# Antibody Fv variants against a Pantoea YCII-related protein

The target was a YCII-related domain-containing protein from Pantoea, and the sequence used may represent a single domain of it. The site was a mostly helical surface that mixed charged and hydrophobic side chains.

Target sequence: MLFAVRFYDRADRADIRKIYMDAHLQWLESVRSGVLIAGSLREHATAHPDGALWIVEAESKEAVETLLKQDPFWQVGLRHNVDIRLWSKAFDSPVTL

Starting antibody Fv: VH: EVQLVQSGAEVKKPGESLKISCKGSGYTFTKHFLGWVRQMPGKGLEWMGDIDPIISVSYYSEKFKVQVTISADKSISTAYLQWSSLKASDTAMYYCARLRGPDSRDYGYWGQGTLVTVSS VL: DIVMTQTPLSLSVTPGQPASISCRSSQSLLGYDGSSFLHWYLQKPGQSPQLLIYEASNRFEGVPDRFSGSGSGTDFTLKISRVEAEDVGVYYCMQTQLLQVTFGQGTKVEIK

In silico complex, binder last:
């Protein structure tokens, strides 16, 4: 199953995003077999990121929750909230970004 | 001047509980993470975990995360390390340390250490 | 976890001579901004650790300029250009590339 995972970051904690970014990216690389698409979100091109969007392949919502709690950004408290929804491709062809 | 002052030496028996403290002064306590580092007699340094004192979120070394609790009371600028049931293998020097700055992960400032002795 | 390996484990130096300590990590400590997540500490006998070098090559405030750090990726070096009696103690490297922080095993520096 595919899940869309939408993170909402604590706005007043952008400083911890900087100092834990390398830990986050290292962890994210290690889970690329499950986290198929990952990226930051921001309001406009010059704004600081205020969240993230992932597309995750997992057996259940519980498996997604277990996975995302390993993220250094989750563990240091950057992620204020998360929304996890089942996601379906509109087309059958592979997605390439 | 940044100072981290730890509670005094402890002599305990196996099975007893313990909570040691680290009081920060000379800076805004809530602007900086604090960490705890163990040093067993004659051994090297081991990272135990860090705490963000604003939101009381702690992150632990995998080795220590079921053995200790890291907490803070921001109203008195104090961090804590505690055990619910001490073992003889917990005999060590324990340091608290503060990050050098808000943009760093290295420890720039260290407490004087708290010697914990656990013996039958 | 990232394993940090220091060499040598002990070093005996005549005052005024140089010293060099190596630290090797099991994976790269290079950050995306080009900084290195490798730091050096000195623990003098009976004292708390003190920061010497942060991010591979930057001296912390009050650290004498005889201390210098170099290296990137997985291989790092701390150099003392002229060892003084006050430089005696155990030197540790520490990585903060991952959330799990690890230290090297330490290098004891003594005066001959």
């Amino acid at each position: 199953m595919l899940f869309a995972v939408r993170f909402y970051d604590r706005a007043d904690r952008a400083d911890i995003r900087k100092i834990y970014m390398d830990a986050h990216l290292q962890w994210l690389e290690s889970v690329r077999s499950g986290v198929l698409i990952a990226g930051s979100l921001r309001e406009h091109a010059t704004a600081h990121p205020d969240g993230a969007l992932w597309i995750v392949e997992a057996e259940s919502k519980e498996a997604v929750e277990t996975l995302l709690k390993q993220d250094p950004f989750w563990q240091v408290g950057l992620r204020h909230n998360v929304d996890i929804r089942l996601w379906s491709k509109a087309f059958d062809s592979p997605v390439t970004l | 001047e940044v100072q981290l002052v730890q509670s005094g030496a402890e002599v305990k028996k196996p099975g007893e509980s313990l909570k040691i403290s680290c009081k920060g002064s000379g800076y805004t306590f809530t602007k900086h993470f604090l960490g705890w580092v163990r040093q067993m007699p004659g051994k090297g340094l081991e990272w135990m975990g860090d705490i963000d004192p604003i939101i009381s979120v702690s992150y632990y070394s995998e080795k220590f995360k079921v053995q200790v609790t890291i907490s803070a009371d921001k109203s008195i600028s104090t961090a804590y390390l505690q055990w619910s049931s001490l073992k003889a293998s917990d005999t060590a020097m324990y340091y608290c340390a503060r990050l050098r700055g808000p943009d760093s992960r290295d420890y720039g400032y260290w407490g004087q250490g708290t010697l914990v002795t656990v013996s039958s | 976890d990232i394993v940090m390996t220091q060499t040598p484990l002990s070093l005996s130096v005549t005052p005024g001579q140089p010293a060099s300590i190596s630290c090797r990590s099991s994976q790269s400590l290079l950050g995306y901004d080009g900084s290195s997540f490798l730091h050096w500490y000195l623990q003098k006998p009976g004292q708390s650790p003190q920061l010497l070098i942060y991010e591979a090559s930057n001296r912390f405030e009050g650290v004498p300029d005889r201390f210098s750090g170099s290296g990137s990726g997985t291989d790092f070096t701390l150099k003392i250009s002229r060892v003084e009696a006050e430089d005696v103690g155990v030197y540790y490297c520490m990585q903060t590339q991952l959330l799990q922080v690890t230290f090297g095993q330490g290098t004891k520096v003594e005066i001959k």

Residues are numbered sequentially along each chain rather than by an antibody scheme, and binder residues are marked VH or VL. The target's helices contributed Asp15, Ile16, Lys18 through Ala23, Leu25, Gln26, Pro72, Gln75 and Val76 to the site, while its loops added Arg10, Arg13 and Gly77.

Each variant was made from and compared with the baseline, the best design up to that point. All structures and outcomes here are computed predictions, plausible but untested by experiment.

## VL Y32L

VL Tyr32 in CDR-L1 rested against target Leu25 and formed a backbone hydrogen bond with target Asp22. With leucine in its place, the Fv was predicted to bind far more weakly. No reliable pose emerged, so the new contacts were unknown. A backbone bond does not itself require tyrosine, which suggests that the ring mattered for packing or for the shape of the loop.

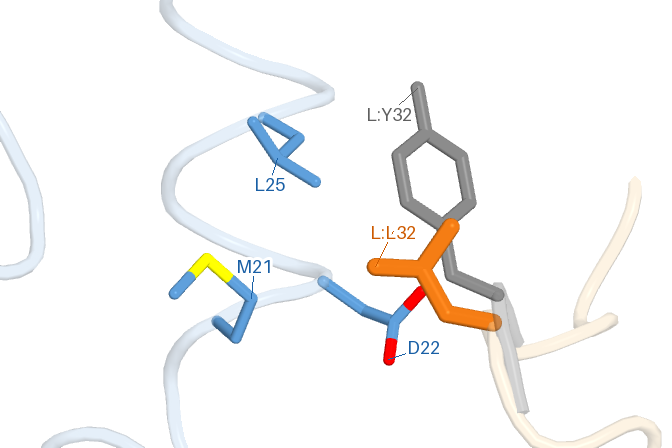
VL Y32L is overlaid on the baseline pose, with the old side chain gray, the new one orange, and target Met21, Asp22 and Leu25 blue. These views use one predicted model apiece and draw its polar contacts as dashes; the text counts only contacts that most of the models share.

## VH S58R

This edit put arginine in place of VH Ser58, a CDR-H2 residue that only grazed target Gln75. Predicted binding was reduced, and the complex could not be placed with confidence. So slight an original contact does not explain the loss, although a long, charged side chain may have disturbed the loop.

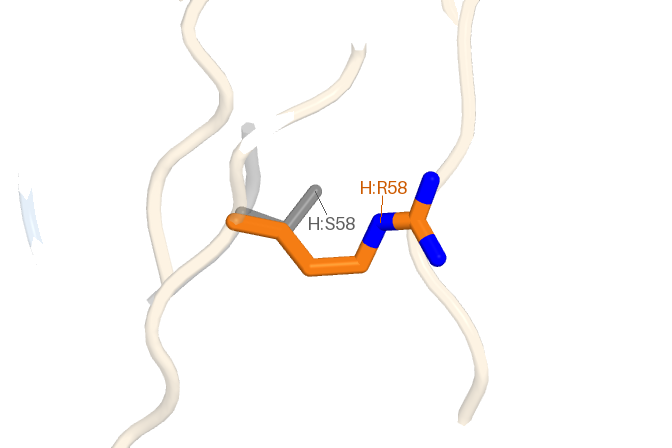
VH S58R is shown with no target residue near enough to be drawn.

## VL Y32A

Alanine trimmed VL Tyr32 to a methyl group, removing the ring that lay against target Leu25. The edit was expected to reduce affinity sharply, and the pose was uncertain. Since neither leucine nor alanine could stand in, the position probably depended on something particular to tyrosine, such as its broad aromatic face.

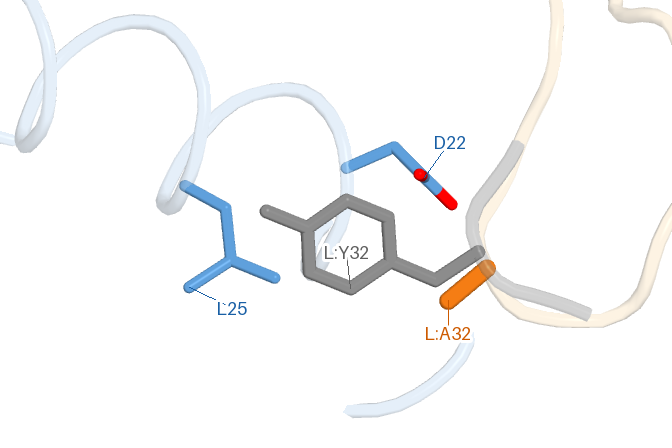
VL Y32A is overlaid on the baseline pose beside target Asp22 and Leu25.

## VL G31R

VL Gly31 in CDR-L1, which made a glancing contact with target Asp22, became arginine. The variant was far inferior by the score. It gave no dependable pose, and so no evidence that the new positive charge paired with the aspartate. The loop may have needed glycine's small size or backbone freedom.

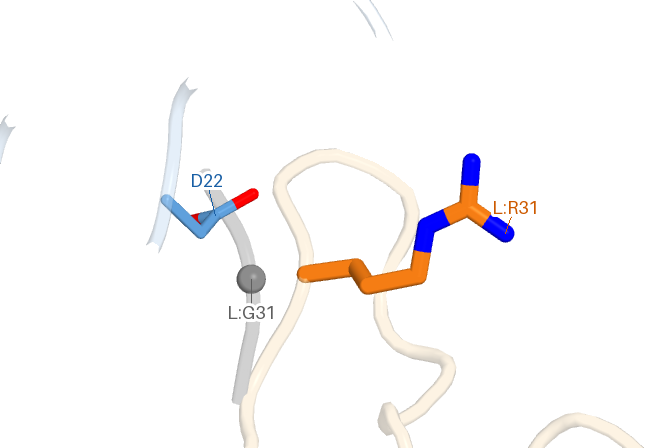
VL G31R is superimposed on the baseline pose near target Asp22.

## VL L99I

VL Leu99 in CDR-L3 nestled against target Tyr20, Pro72 and Gln75. Exchanging it for its isomer isoleucine was predicted to diminish binding greatly. The new contacts could not be assigned reliably. Because the two residues share size and hydrophobicity, shape was the likely cause: isoleucine branches closer to the backbone, at the beta carbon.

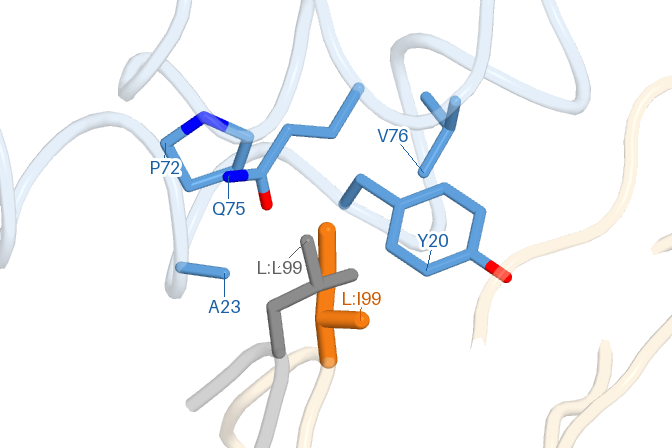
VL L99I is shown with target Tyr20, Ala23, Pro72, Gln75 and Val76.

## VH F33Y

Tyrosine added a hydroxyl to VH Phe33, the CDR-H1 ring that contacted target Ile16 and Tyr20. Predicted binding fell steeply, and no convincing pose was found. The hydroxyl may have crowded this hydrophobic patch or been buried without a hydrogen-bonding partner.

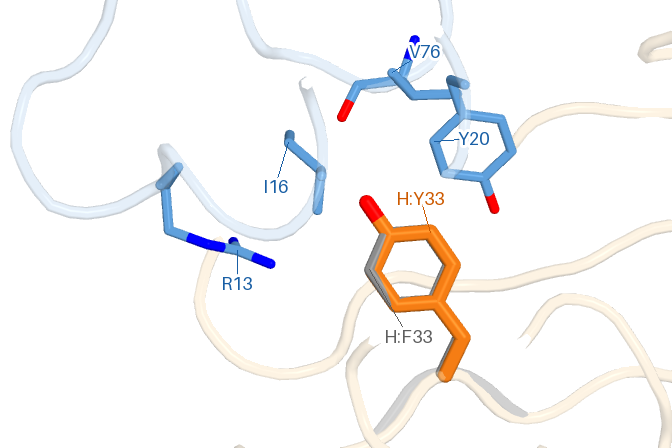
VH F33Y is overlaid on the baseline pose among target Arg13, Ile16, Tyr20 and Val76.

## VL L99V

Valine shortened VL Leu99 where it met target Tyr20, Pro72 and Gln75. This variant was predicted to bind much more weakly, and its pose was unresolved. Valine and isoleucine are both beta-branched, so their results together pointed to a need for leucine's forked tip farther from the backbone. The starting design remained the baseline.

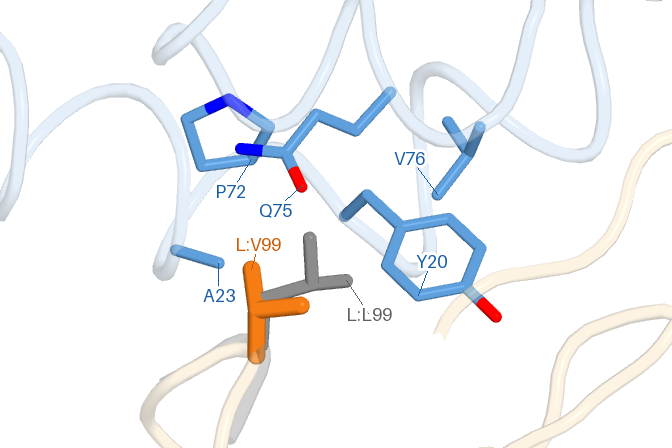
VL L99V is superimposed on the baseline pose with target Tyr20, Ala23, Pro72, Gln75 and Val76.

## VH Y59W

VH Tyr59 in CDR-H2 only brushed target Gln75. Replacing it with tryptophan was expected to enhance affinity, and the edit was carried forward. VH Trp59 lay against target Tyr20 and Val76, so the larger indole ring probably covered hydrophobic surface that tyrosine had not reached.

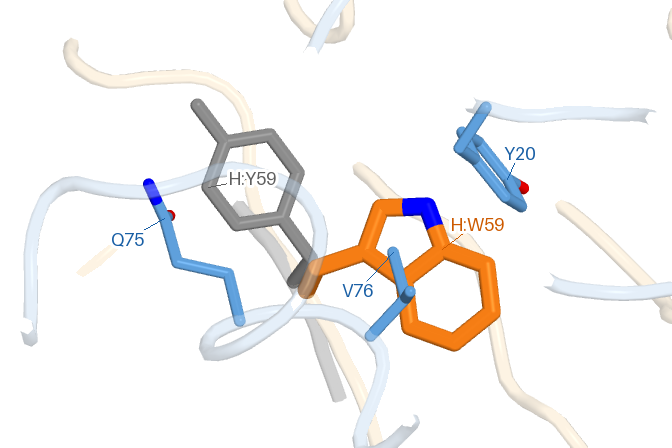
VH Y59W appears beside target Tyr20, Gln75 and Val76.

## VL Q97R

In the new baseline, VL Gln97 in CDR-L3 made only light contact with target Asp22, Ala23 and Gln26. Arginine left predicted binding essentially unchanged and was not kept. It formed a salt bridge with target Asp22, shared a backbone-to-backbone hydrogen bond with Ala23 and leaned on Gln26. Elsewhere, the salt bridge from VH Asp103 to target Lys18 disappeared, possibly offsetting those gains.

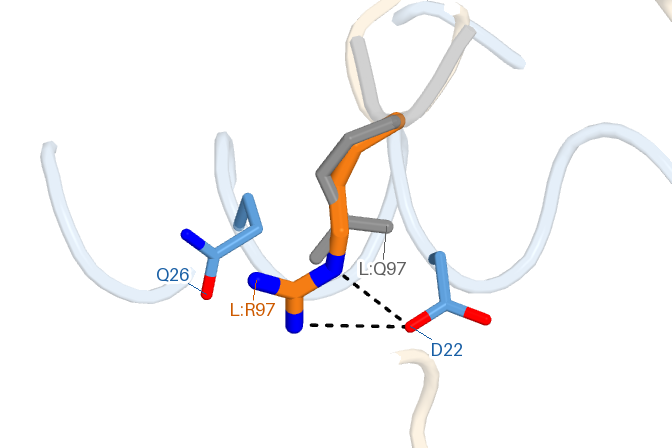
VL Q97R is shown with target Asp22 and Gln26.

## VH D103E

VH Asp103 in CDR-H3 sat against target Lys18 and formed a salt bridge with it. Lengthening it to glutamate made little difference to predicted affinity, so aspartate stayed. Glutamate preserved both interactions, suggesting that the flexible lysine could accommodate either acid.

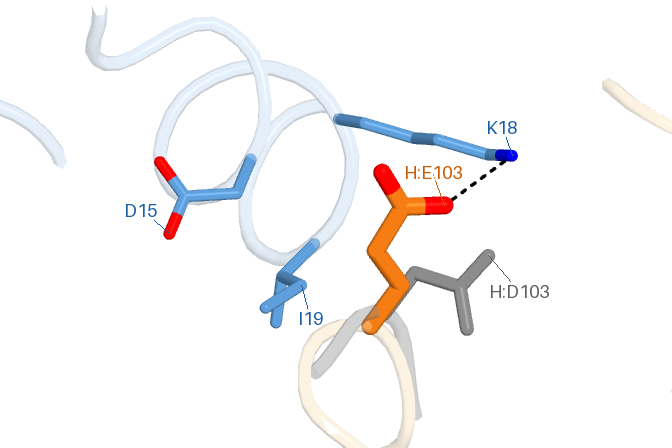
VH D103E appears near target Asp15, Lys18 and Ile19.

## VH F33I

Isoleucine replaced VH Phe33, which in this baseline rested on target Tyr20. The variant was predicted to bind more tightly and became the baseline. VH Ile33 kept that contact, while VL Gln97 gained a backbone-to-backbone hydrogen bond with target Ala23 and VH Asp103 lost its salt bridge to target Lys18. Taken with the tyrosine variant, this suggested that a compact, nonpolar side chain let the Fv settle more comfortably.

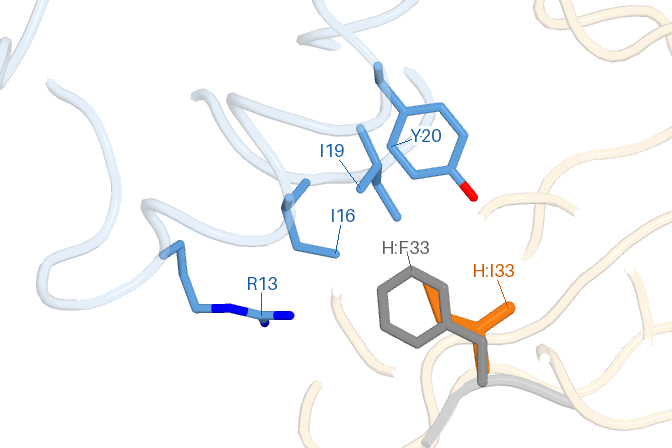
VH F33I is shown among target Arg13, Ile16, Ile19 and Tyr20.

## VL L98T

VL Leu98 in CDR-L3, which lay against target Gln26, was changed to the smaller, polar threonine. The variant was about level by the score, and leucine was retained. Threonine only skimmed target Ala23 and Gln26, implying that the original packing had contributed little.

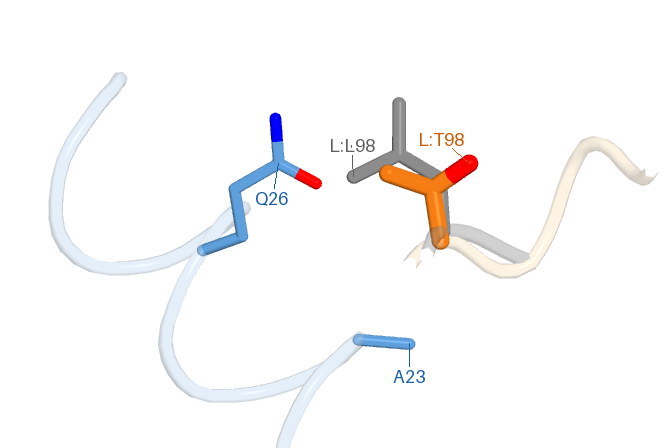
VL L98T appears beside target Ala23 and Gln26.

## VL F37K

VL Phe37 in CDR-L1 presented its ring to target Asp22. Lysine here was predicted to boost binding greatly, and it joined the baseline. VL Lys37 formed a salt bridge with that aspartate. The likely benefit was that a carboxylate previously set against a nonpolar ring now had an opposite charge beside it.

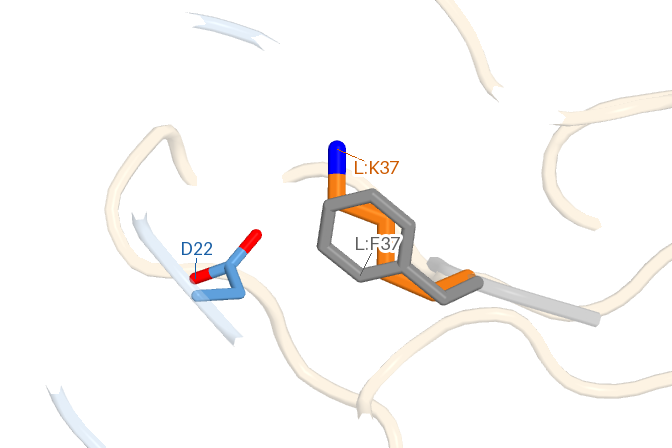
VL F37K is shown with target Asp22.

## VH I55E

Glutamate replaced VH Ile55, a CDR-H2 residue in contact with target Arg10 and Gly77. Predicted binding was about the same, and the edit was set aside. VH Glu55 still lay along the arginine and added a salt bridge to it, but no longer packed against the glycine. That loss, or the cost of stripping water from the charges, may have cancelled the gain.

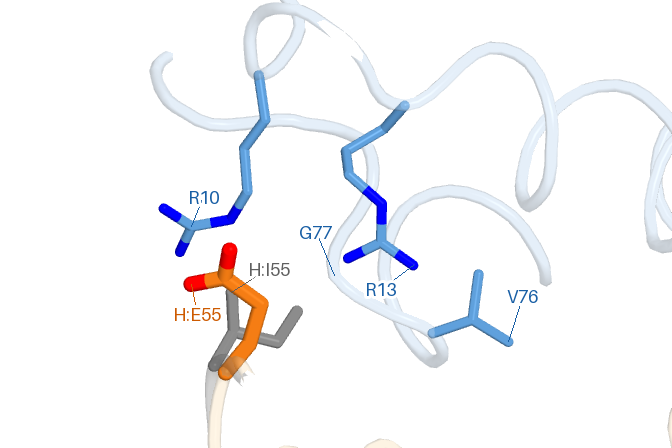
VH I55E appears with target Arg10, Arg13, Val76 and Gly77.

## VL Q97H

VL Gln97 now rested on target Asp22 and was hydrogen-bonded to target Ala23, backbone to backbone. Histidine was expected to leave affinity roughly unchanged and was not adopted. It kept both contacts, consistent with a position that worked mainly through its backbone.

Elsewhere, VL Gln27 gained a hydrogen bond to target Gln26, and the like-charged VL Asp33 was no longer close to target Asp22. However, VL Lys37 lost its salt bridge and VH Ile33 lost its packing against target Tyr20. These shifts may have balanced out.

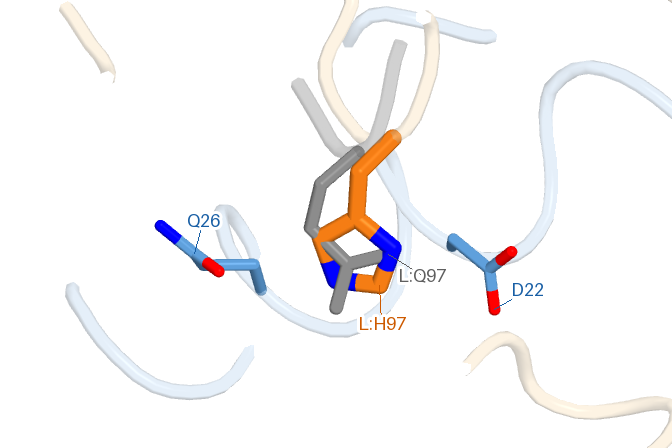
VL Q97H is shown beside target Asp22 and Gln26.

## VL L98T with VL Lys37 present

Threonine again replaced VL Leu98 next to target Gln26, this time in the baseline carrying VL Lys37. Predicted binding hardly moved, and the baseline stood. Here threonine maintained the packing against the glutamine. Similar outcomes with and without that contact suggested a tolerant position.

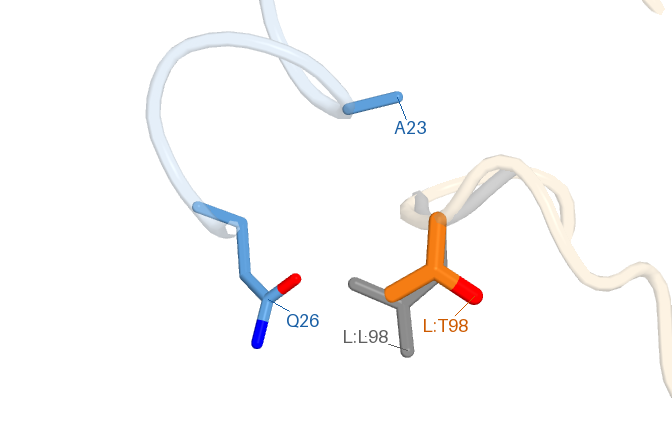
VL L98T is shown near target Ala23 and Gln26.

## VH F33I, VH Y59W and VL F37K together

The best design overall carried these three edits and was predicted to bind far more tightly than the starting Fv, with a confidently modelled interface.

Final sequence: VH: EVQLVQSGAEVKKPGESLKISCKGSGYTFTKHILGWVRQMPGKGLEWMGDIDPIISVSWYSEKFKVQVTISADKSISTAYLQWSSLKASDTAMYYCARLRGPDSRDYGYWGQGTLVTVSS VL: DIVMTQTPLSLSVTPGQPASISCRSSQSLLGYDGSSKLHWYLQKPGQSPQLLIYEASNRFEGVPDRFSGSGSGTDFTLKISRVEAEDVGVYYCMQTQLLQVTFGQGTKVEIK

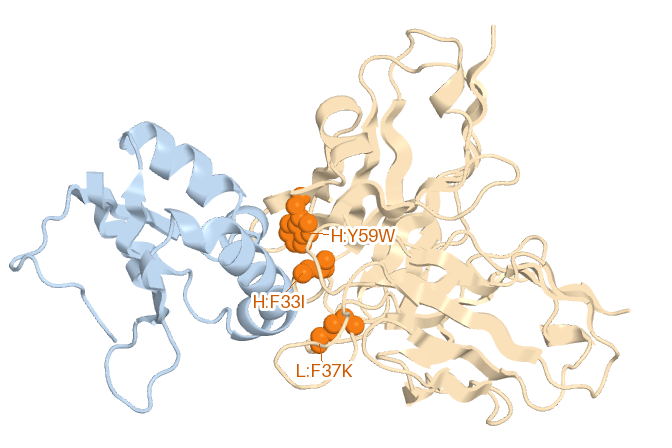
The whole final complex is shown with the target pale blue, the binder pale orange and the side chains that differ from the start as orange spheres.

## What this target wants from a binder

The predictions favored well-fitted hydrophobic packing around target Tyr20: a compact isoleucine at VH 33, a broad tryptophan at VH 59 that also reached target Val76, and leucine at VL 99. Around target Asp22, they favored a positively charged lysine at VL 37, glycine at VL 31 and tyrosine at VL 32, which in the final design lay against target Met21 and Leu25.

The modelled interface also included a salt bridge from VH Asp52 to target Arg13, VH Val57 against target Val76, and VH Arg105 against target Ile19 and Tyr20, although no variant tested these positions. VH 55, VH 103, VL 97 and VL 98 tolerated the replacements tried, and new salt bridges from VH 55 or VL 97 brought no net predicted gain.

The predictions argued against leucine or alanine at VL 32, beta-branched residues at VL 99, tyrosine at VH 33, and arginine in place of the small residues at VL 31 and VH 58.